Shaping a nanobody against the ribonuclease VapC

We began with a 117-residue nanobody, modelled with all three of its CDR loops against a mostly helical face of the target, ribonuclease VapC from Nitrospirales. Nothing here was measured: every structure and every effect on binding was a computational prediction.

The target sequence: MNRPFLIDSDVLIDYLKGFDLACDLMETHIDRIGLSVITIAEIRAGIKGREEEQAFEQFLSAIPHYDVTRTIAEMGGDWVRQFGRSHGVEIPDALIAATAATHNLELKTLNTKHYPMIKDLAQAYQKS

The starting nanobody: EVQLVESGGGLVQTGGSLRLSCTASGSIFSLYEMGWYRQVPGTQYELVAGIVTFSSPNYEDSVKGRFTISRDNAKNTLYLQMNSLKPEDTGMYYCAGKEFLRRPYSWGQGTQVTVSS

Folding the sequences together gives this model.
């Protein structure tokens, strides 16, 4: 009934930095949010020190995560073959989309052009 | 729940300095988004300075260059260094913070700052 959300890196970064629209989205739907492990990897790659690392770990302890299974990996790979040349789809975004499809999650992203495999995808909010 | 205890207020002359401290019980999300707020009697609370772990500190325009927010995560303590104090800085100063997502917490009891001419 209430589809859980899968929060993409751009939305999560905005939230972590305290951007109002991302905070409103995340906090209004607190019981519905989750992350792909791909998104976890993307955030960790940008961590600048121990304070950020500890804060991110505490955030992660409060929400569900979705692993990349073999089924998700195969689905994502197939979408890179289908959309790679035409839309520039790369493995990380394809795996996020496959995670959303496999678990019936609503993807929350600002970068909708990276997800041609998801029909009727709207931006989570407008920043400008 | 997280408890916040402010200290360091007092009476000071115009141009003087004070350093406020806020100690948090527990180390968890209490350090995610924190700030110093003040209230002049008869007015609403205003954010004086804020700190978010993944961003630079922010300041109210009237205190920029005079106040510095910082924190020491090892001591679970938030600081406000207040220099070049003016009578309009007089008020009750509160430490407040916000946990990630699900855990709002109450403000501290406040510490009085009084700046005399």
């Amino acid at each position: 009934m209430n589809r859980p959300f899968l929060i993409d890196s751009d939305v999560l970064i905005d939230y972590l930095k305290g951007f109002d629209l991302a905070c409103d989205l995340m906090e209004t739907h607190i019981d519905r949010i989750g992350l792909s492990v791909i998104t976890i990897a993307e955030i960790r790659a940008g961590i600048k020190g121990r304070e950020e690392e500890q804060a991110f770990e505490q955030f992660l302890s409060a929400i569900p995560h979705y692993d990349v299974t073999r089924t998700i990996a195969e689905m994502g790979g197939d979408w890179v073959r289908q959309f790679g040349r035409s839309h520039g789809v790369e493995i990380p975004d394809a795996l996020i989309a496959a995670t959303a499809a496999t678990h019936n999650l609503e993807l929350k992203t600002l970068n909708t052009k990276h997800y041609p495999m998801i029909k009727d995808l709207a931006q989570a909010y407008q920043k400008s | 729940e997280v408890q916040l205890v402010e200290s360091g207020g007092g009476l000071v002359q115009t141009g003087g300095s004070l350093r406020l401290s806020c100690t948090a019980s527990g180390s968890i999300f209490s350090l995610y988004e924190m700030g110093w707020y003040r209230q002049v009697p008869g007015t609403q609370y205003e954010l004086v300075a804020g700190i978010v772990t993944f961003s630079s500190p922010n300041y109210e325009d009237s205190v920029k260059g005079r106040f510095t927010i910082s924190r020491d995560n090892a001591k679970n303590t938030l600081y406000l260094q207040m220099n070049s104090l003016k009578p309009e800085d007089t008020g009750m100063y509160y430490c407040a913070g916000k946990e990630f997502l699900r855990r709002p917490y109450s403000w501290g009891q406040g510490t009085q700052v009084t700046v005399s001419s």

Residues were numbered sequentially along each chain, without an antibody scheme. From CDR3, Phe100 and Leu101 lay on a hydrophobic patch around target Tyr15 and Phe59, and Lys98 formed a salt bridge with target Glu27. From CDR2, Val52, Thr53 and Phe54 covered the surface between target Lys17 and Ala55. In CDR1, Phe29 rested on target Gln58, while framework residues Arg71 and Asn73 met target Glu51.

1. The first step swapped Phe100 to Ser in CDR3, and the mutant was predicted to bind less avidly than the starting design. The ring had rested against target Tyr15, Leu16, Ala55 and Phe59; with serine, the nanobody could not be placed reliably. A small polar side chain probably left that greasy patch uncovered. Phe100 stayed.

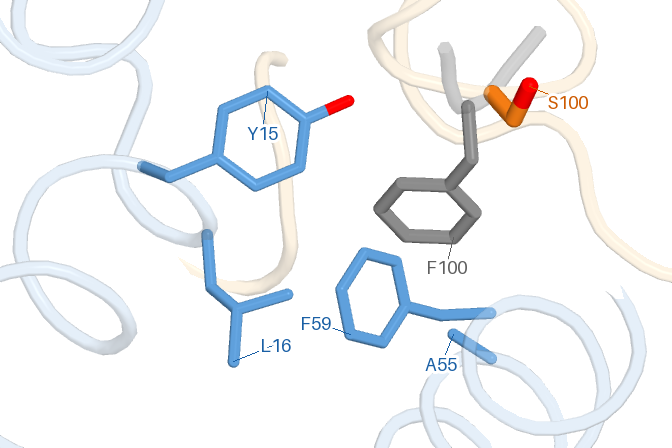
Phe100 (gray) to Ser (orange), laid onto the earlier pose, with target Tyr15, Leu16, Ala55 and Phe59 in blue. These views use one predicted model apiece and draw its polar contacts as dashes; the discussion ignores those that don't recur across predictions.

2. With Phe54 to Asn in place in CDR2, the target was predicted to be engaged worse than by the starting design. Phenylalanine had touched target Leu16, Lys17, Glu52, Ala55 and Phe56, and the variant gave no trustworthy arrangement to compare. An amide was presumably a poor partner for the nonpolar parts of that site, and the swap was dropped.

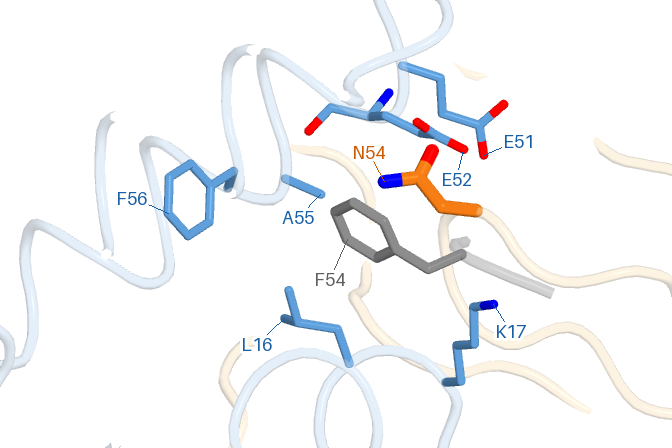
Phe54 to Asn, laid onto the earlier pose beside target Leu16, Lys17, Glu52 and Phe56.

3. Relative to the starting design, Ile28 to Val in CDR1, with Thr53 to Gln and Phe54 to Gly in CDR2, weakened the computed association. Ile28 had made no lasting contact, whereas Thr53 had lain against target Glu51, Glu52 and Ala55. Again the variant's placement was uncertain. Losing the whole side chain at 54 was a plausible cause, though the three swaps could not be separated. None was kept.

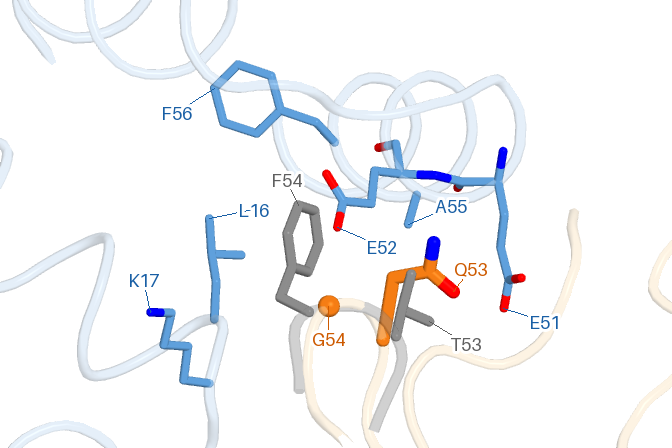
Phe54 to Gly and Thr53 to Gln, laid onto the earlier pose near target Leu16, Glu51, Glu52 and Ala55.

4. My read on Thr53 to Val with Phe54 to Met was a large gain in predicted affinity. Val53 traded threonine's contacts for target Leu16. Met54 kept target Leu16, Glu52 and Phe56, and added a hydrogen bond between its backbone and that of Leu16. A flexible hydrophobic chain may have let the loop settle closer. Elsewhere, binder Tyr32 gained contact with target Tyr15, and Asn73 lost its hydrogen bond to target Glu51. Both swaps went forward, sharing the credit.

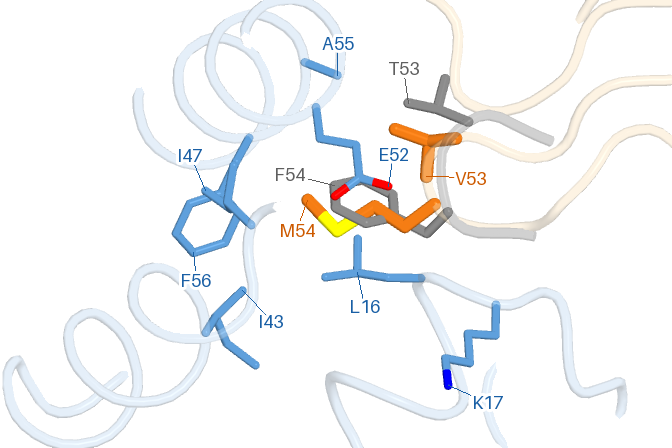
Phe54 to Met and Thr53 to Val, with target Leu16, Lys17, Glu52 and Phe56.

5. The mutant carrying Phe29 to Ser and Tyr32 to Leu, both in CDR1, was expected to bind more avidly than the best design so far. Phe29 had by then been touching target Glu51, Gln54 and Ala55; serine kept only Gln54. Leu32 gave up tyrosine's contact with target Cys23 and its hydrogen bonds to the backbone of target Tyr15 and Gly18, and nestled against Tyr15 and Leu16. A good nonpolar fit may have outweighed those bonds, although either swap could have been responsible. Both were kept.

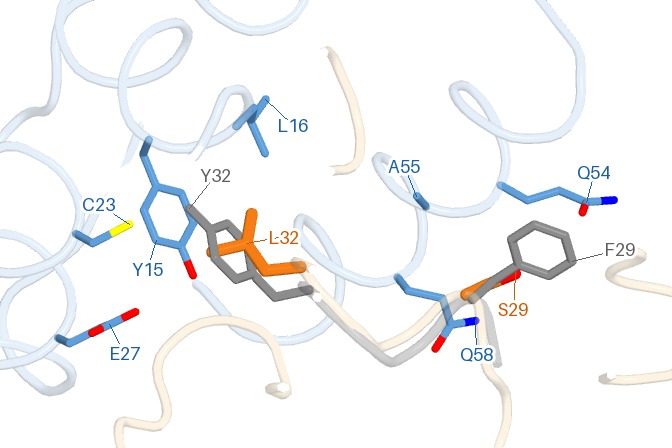
Tyr32 to Leu and Phe29 to Ser, with target Tyr15, Leu16, Cys23 and Gln54.

6. With Leu101 to Gly in CDR3, modelled engagement of the target was far worse. The backbone hydrogen bond to target Tyr15 survived, but leucine's packing against target Tyr15, Met26, Ile30 and Phe59 vanished. That suggested the position owed much of its value to burying hydrophobic surface. Leu101 stayed.

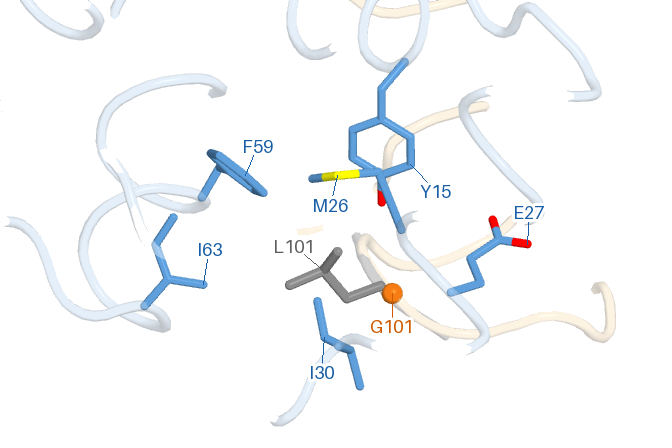
Leu101 to Gly, with target Tyr15, Met26, Ile30 and Phe59.

7. Relative to the best design so far, Glu33 to Lys in CDR1 strengthened the predicted association. Glutamate had no consistent partner, whereas lysine reached Gly18 in a target loop, and binder Leu101 picked up target Ile33. Reversing the charge may also have suited nearby target Asp20, although no salt bridge appeared at this step. Lys33 was carried forward.

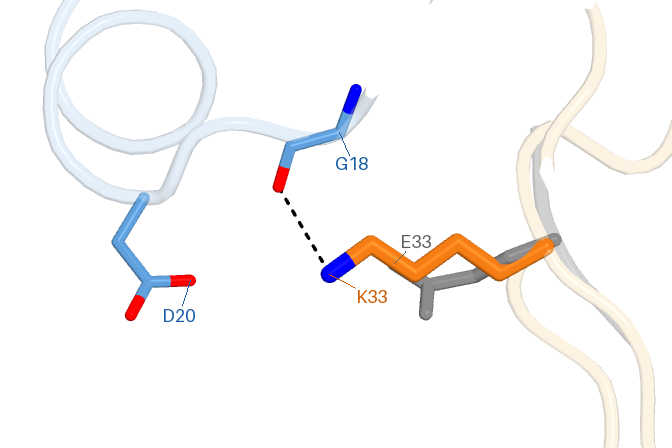
Glu33 to Lys, with target Gly18 and Asp20.

8. The form with Met54 to Phe in CDR2 and Arg102 to Ile in CDR3 performed worse in the prediction than the best design so far. The ring added target Ala55 and Phe56 as neighbours, but the backbone bond to target Leu16 disappeared. Position 102 only grazed target Glu27 either way, while binder Arg103 lost a salt bridge to target Asp24. Either lost interaction could have mattered, and neither swap was retained.

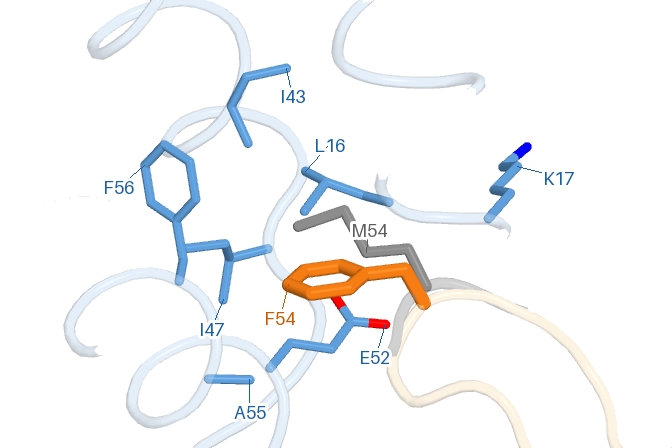
Met54 to Phe, with target Leu16, Glu52, Ala55 and Phe56.

9. The mutant with Leu31 to Phe in CDR1, Ser56 to Asp in CDR2 and Pro104 to Val in CDR3 was predicted to bind more avidly. None of these positions held a steady contact before or after. Binder Asn73 gained contact with target Glu51 as Arg71 lost it, and Met54 left target Glu52. The contacts did not explain the gain; an effect on loop shape was one possibility. All three swaps went forward.

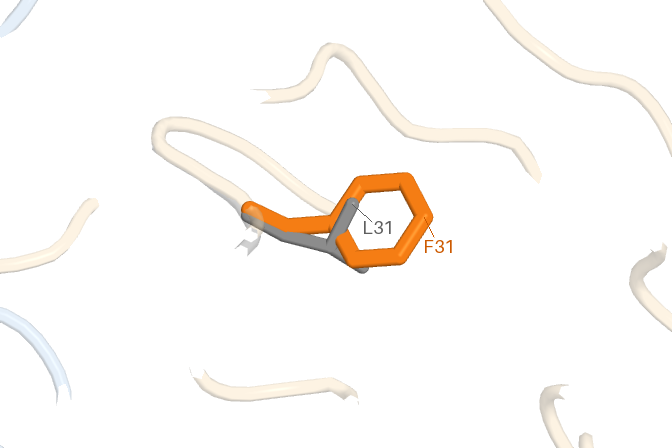
Leu31 to Phe, with no target residue near enough to be drawn.

10. With Leu32 to Ser in place in CDR1, the target was engaged far worse in the model than by the best design so far. Leucine had sat against target Tyr15 and Leu16, but serine merely brushed Tyr15, and binder Lys33 lost target Gly18. Serine was probably too short and polar for the space, and it was discarded.

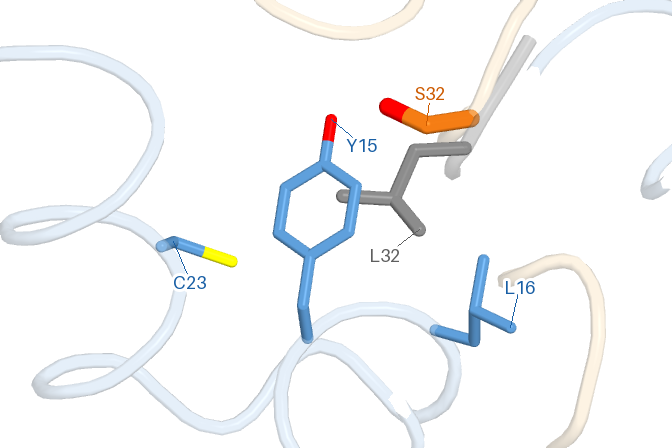
Leu32 to Ser, with target Tyr15, Leu16 and Cys23.

11. Relative to the best design so far, Leu32 to Val greatly weakened the computed association. Valine made only glancing contact with target Tyr15 and Leu16. Being hydrophobic was apparently not enough: a side chain one carbon smaller, branching next to the backbone, seemed to lack the reach. Leu32 stayed.

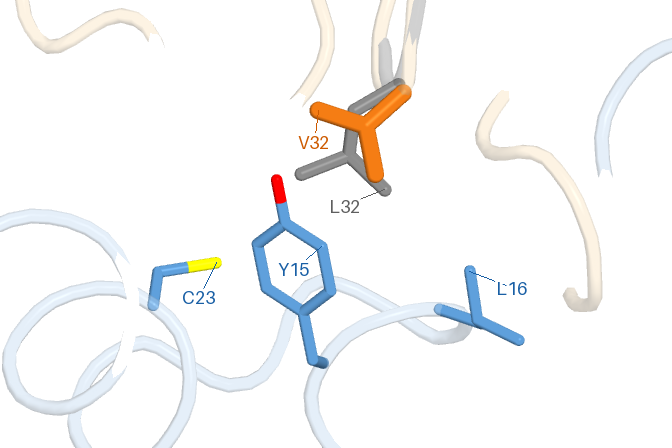
Leu32 to Val, with target Tyr15, Leu16 and Cys23.

12. My read on Ser29 to Phe in CDR1, with Val52 to Phe and Val53 to Thr in CDR2, was a large loss in predicted affinity. Phe29 regained target Glu51 and Ala55. However, position 52 shifted from target Lys17 to Gly18, Thr53 only skimmed target Ala55 and its surroundings, and binder Ser55 lost its hydrogen bond to the backbone of target Lys17. CDR2 may have been unseated, though no single swap could be blamed. All were dropped.

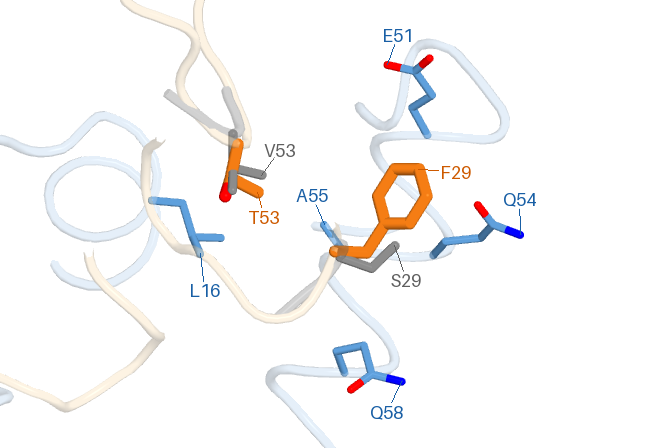
Ser29 to Phe and Val53 to Thr, with target Leu16, Glu51, Gln54 and Ala55.

13. The CDR1 mutant with Ser29 to Phe and Leu32 to Phe was expected to bind far less avidly than the best design so far. Phe29 again spread over target Glu51, Gln54 and Ala55. Phe32 kept target Tyr15 but exchanged Leu16 for Cys23, and binder Lys33 came away from target Gly18. The two rings may have been too bulky for the loop to sit as before, and neither was kept.

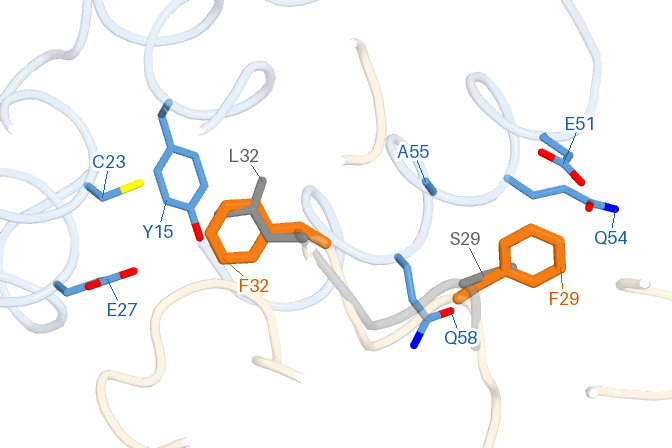
Leu32 to Phe and Ser29 to Phe, with target Tyr15, Cys23, Glu51, Gln54 and Ala55.

14. With Leu32 to Ile in CDR1 and Lys98 to Tyr in CDR3, predicted engagement was far worse. No dependable binding arrangement emerged, so the new contacts were unknown. Tyrosine could not replace lysine's salt bridge to target Glu27, and isoleucine's different branching might have fitted target Tyr15 and Leu16 poorly. The pair was set aside with both explanations open.

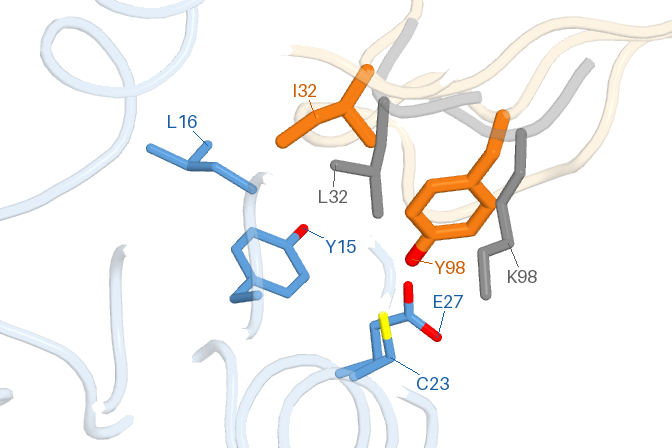
Leu32 to Ile and Lys98 to Tyr, with target Tyr15, Leu16, Cys23 and Glu27.

15. The form with Ser29 to Glu in CDR1, Val53 to Leu in CDR2 and Phe100 to Trp in CDR3 was computed to perform far worse than the best design so far. Trp100 kept the same partners as phenylalanine, Leu53 added target Glu52, and binder Lys33 gained a salt bridge to target Asp20. Yet Glu29 hardly reached target Gln54, and binder Asn73 lost its hydrogen bond to that residue. Crowding was conceivable, but the contacts did not clearly account for so large a loss. Nothing went forward.

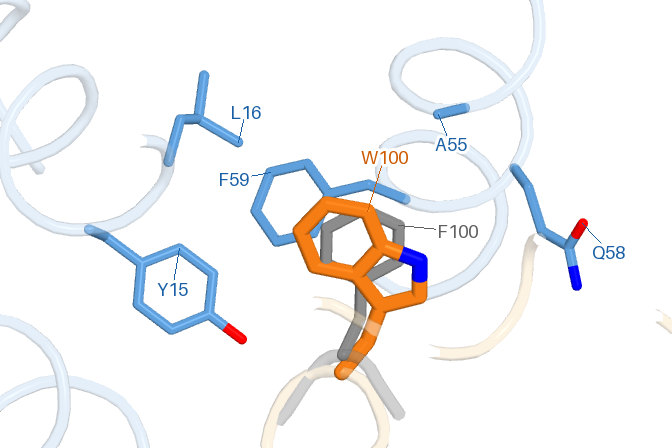
Phe100 to Trp, with target Tyr15, Leu16, Ala55, Gln58 and Phe59.

16. The CDR3 mutant with Phe100 to Leu, Leu101 to Asn and Arg103 to Gly was predicted to bind far less avidly. Leu100 traded target Leu16 for Gln58. Asn101 preserved the backbone bond to target Tyr15 but no longer lay against Tyr15 or Met26. Gly103 lost arginine's hydrogen bond to target Thr28 and most of its contact with Glu27. Thinner hydrophobic cover and a weaker polar edge could both have contributed, and the swaps were dropped.

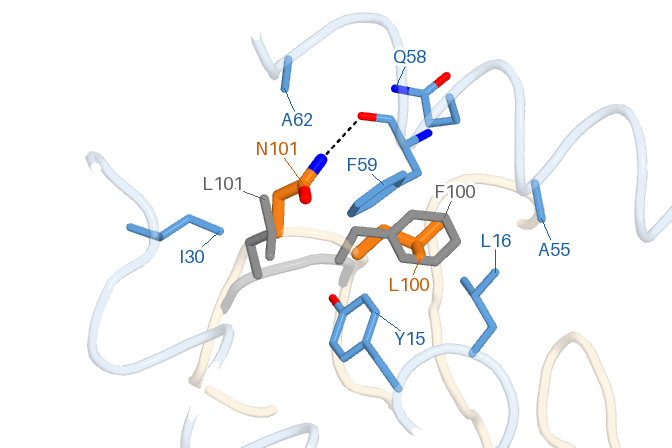
Leu101 to Asn and Phe100 to Leu, with target Tyr15, Leu16, Ile30, Gln58 and Phe59.

17. With Leu32 to Phe in CDR1 and Arg102 to Ser in CDR3, the target was predicted to be engaged far worse than by the best design so far. This time Phe32 kept target Tyr15 and Leu16 while adding Cys23, and position 102 remained at the fringe of target Glu27. But binder Ser29 lost target Gln54, and Lys33 lost target Gly18. The ring may have displaced CDR1, though the removed charge could also have mattered. Neither swap was kept.

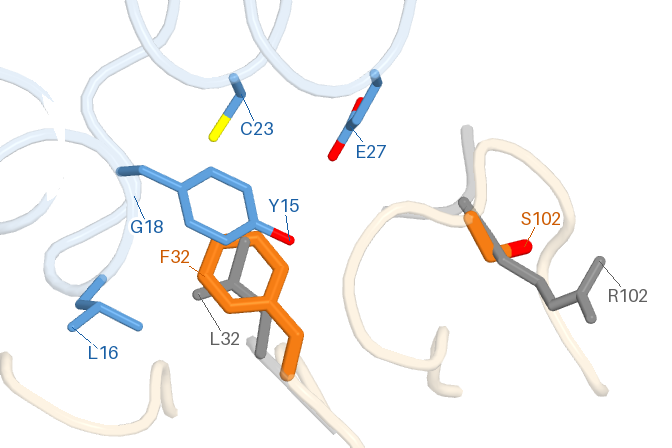
Leu32 to Phe and Arg102 to Ser, with target Tyr15, Leu16, Gly18, Cys23 and Glu27.

The overall best was therefore the design from step 9, with a confidently modelled interface and far better predicted binding than the start. It carried Phe29 to Ser, Leu31 to Phe, Tyr32 to Leu, Glu33 to Lys, Thr53 to Val, Phe54 to Met, Ser56 to Asp and Pro104 to Val.

Its sequence: EVQLVESGGGLVQTGGSLRLSCTASGSISSFLKMGWYRQVPGTQYELVAGIVVMSDPNYEDSVKGRFTISRDNAKNTLYLQMNSLKPEDTGMYYCAGKEFLRRVYSWGQGTQVTVSS

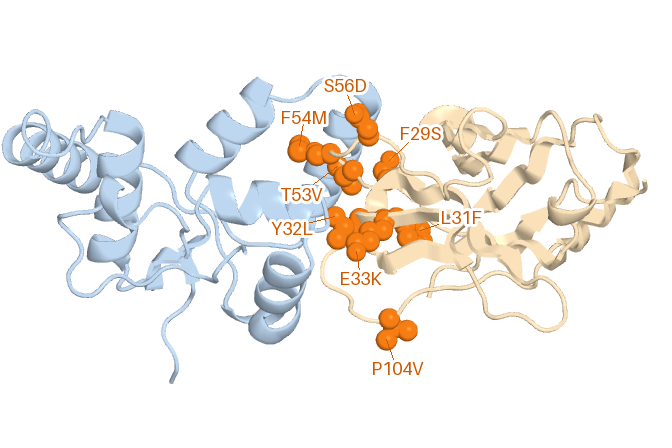
The whole final complex, with the target pale blue, the binder pale orange and the side chains that differ from the start as orange spheres.

So what did this target want? The predictions favored closely fitted hydrophobic side chains around target Tyr15, Leu16 and Phe59, supplied by binder Phe100, Leu101 and Leu32. Shrinking any one of them alone was costly. In CDR2 they favored a small nonpolar Val53 paired with flexible Met54, with the loop hydrogen bonded to the backbone of target Leu16 and Lys17. Around this core, the favored design had a small serine at 29 and positive side chains near the target's acidic edge: Lys33 toward target Asp20, and Lys98 and Arg103 at target Glu27. Of those, only Lys33 was tested alone.

The predictions argued against small or polar replacements at binder positions 32, 54, 100 and 101. Combinations that put larger rings at 29, 32, 52, 54 or 100 also fared poorly, even when they added contacts. What they favored was a side chain long enough to reach the hydrophobic surface, yet apparently compact enough to leave its neighbours seated.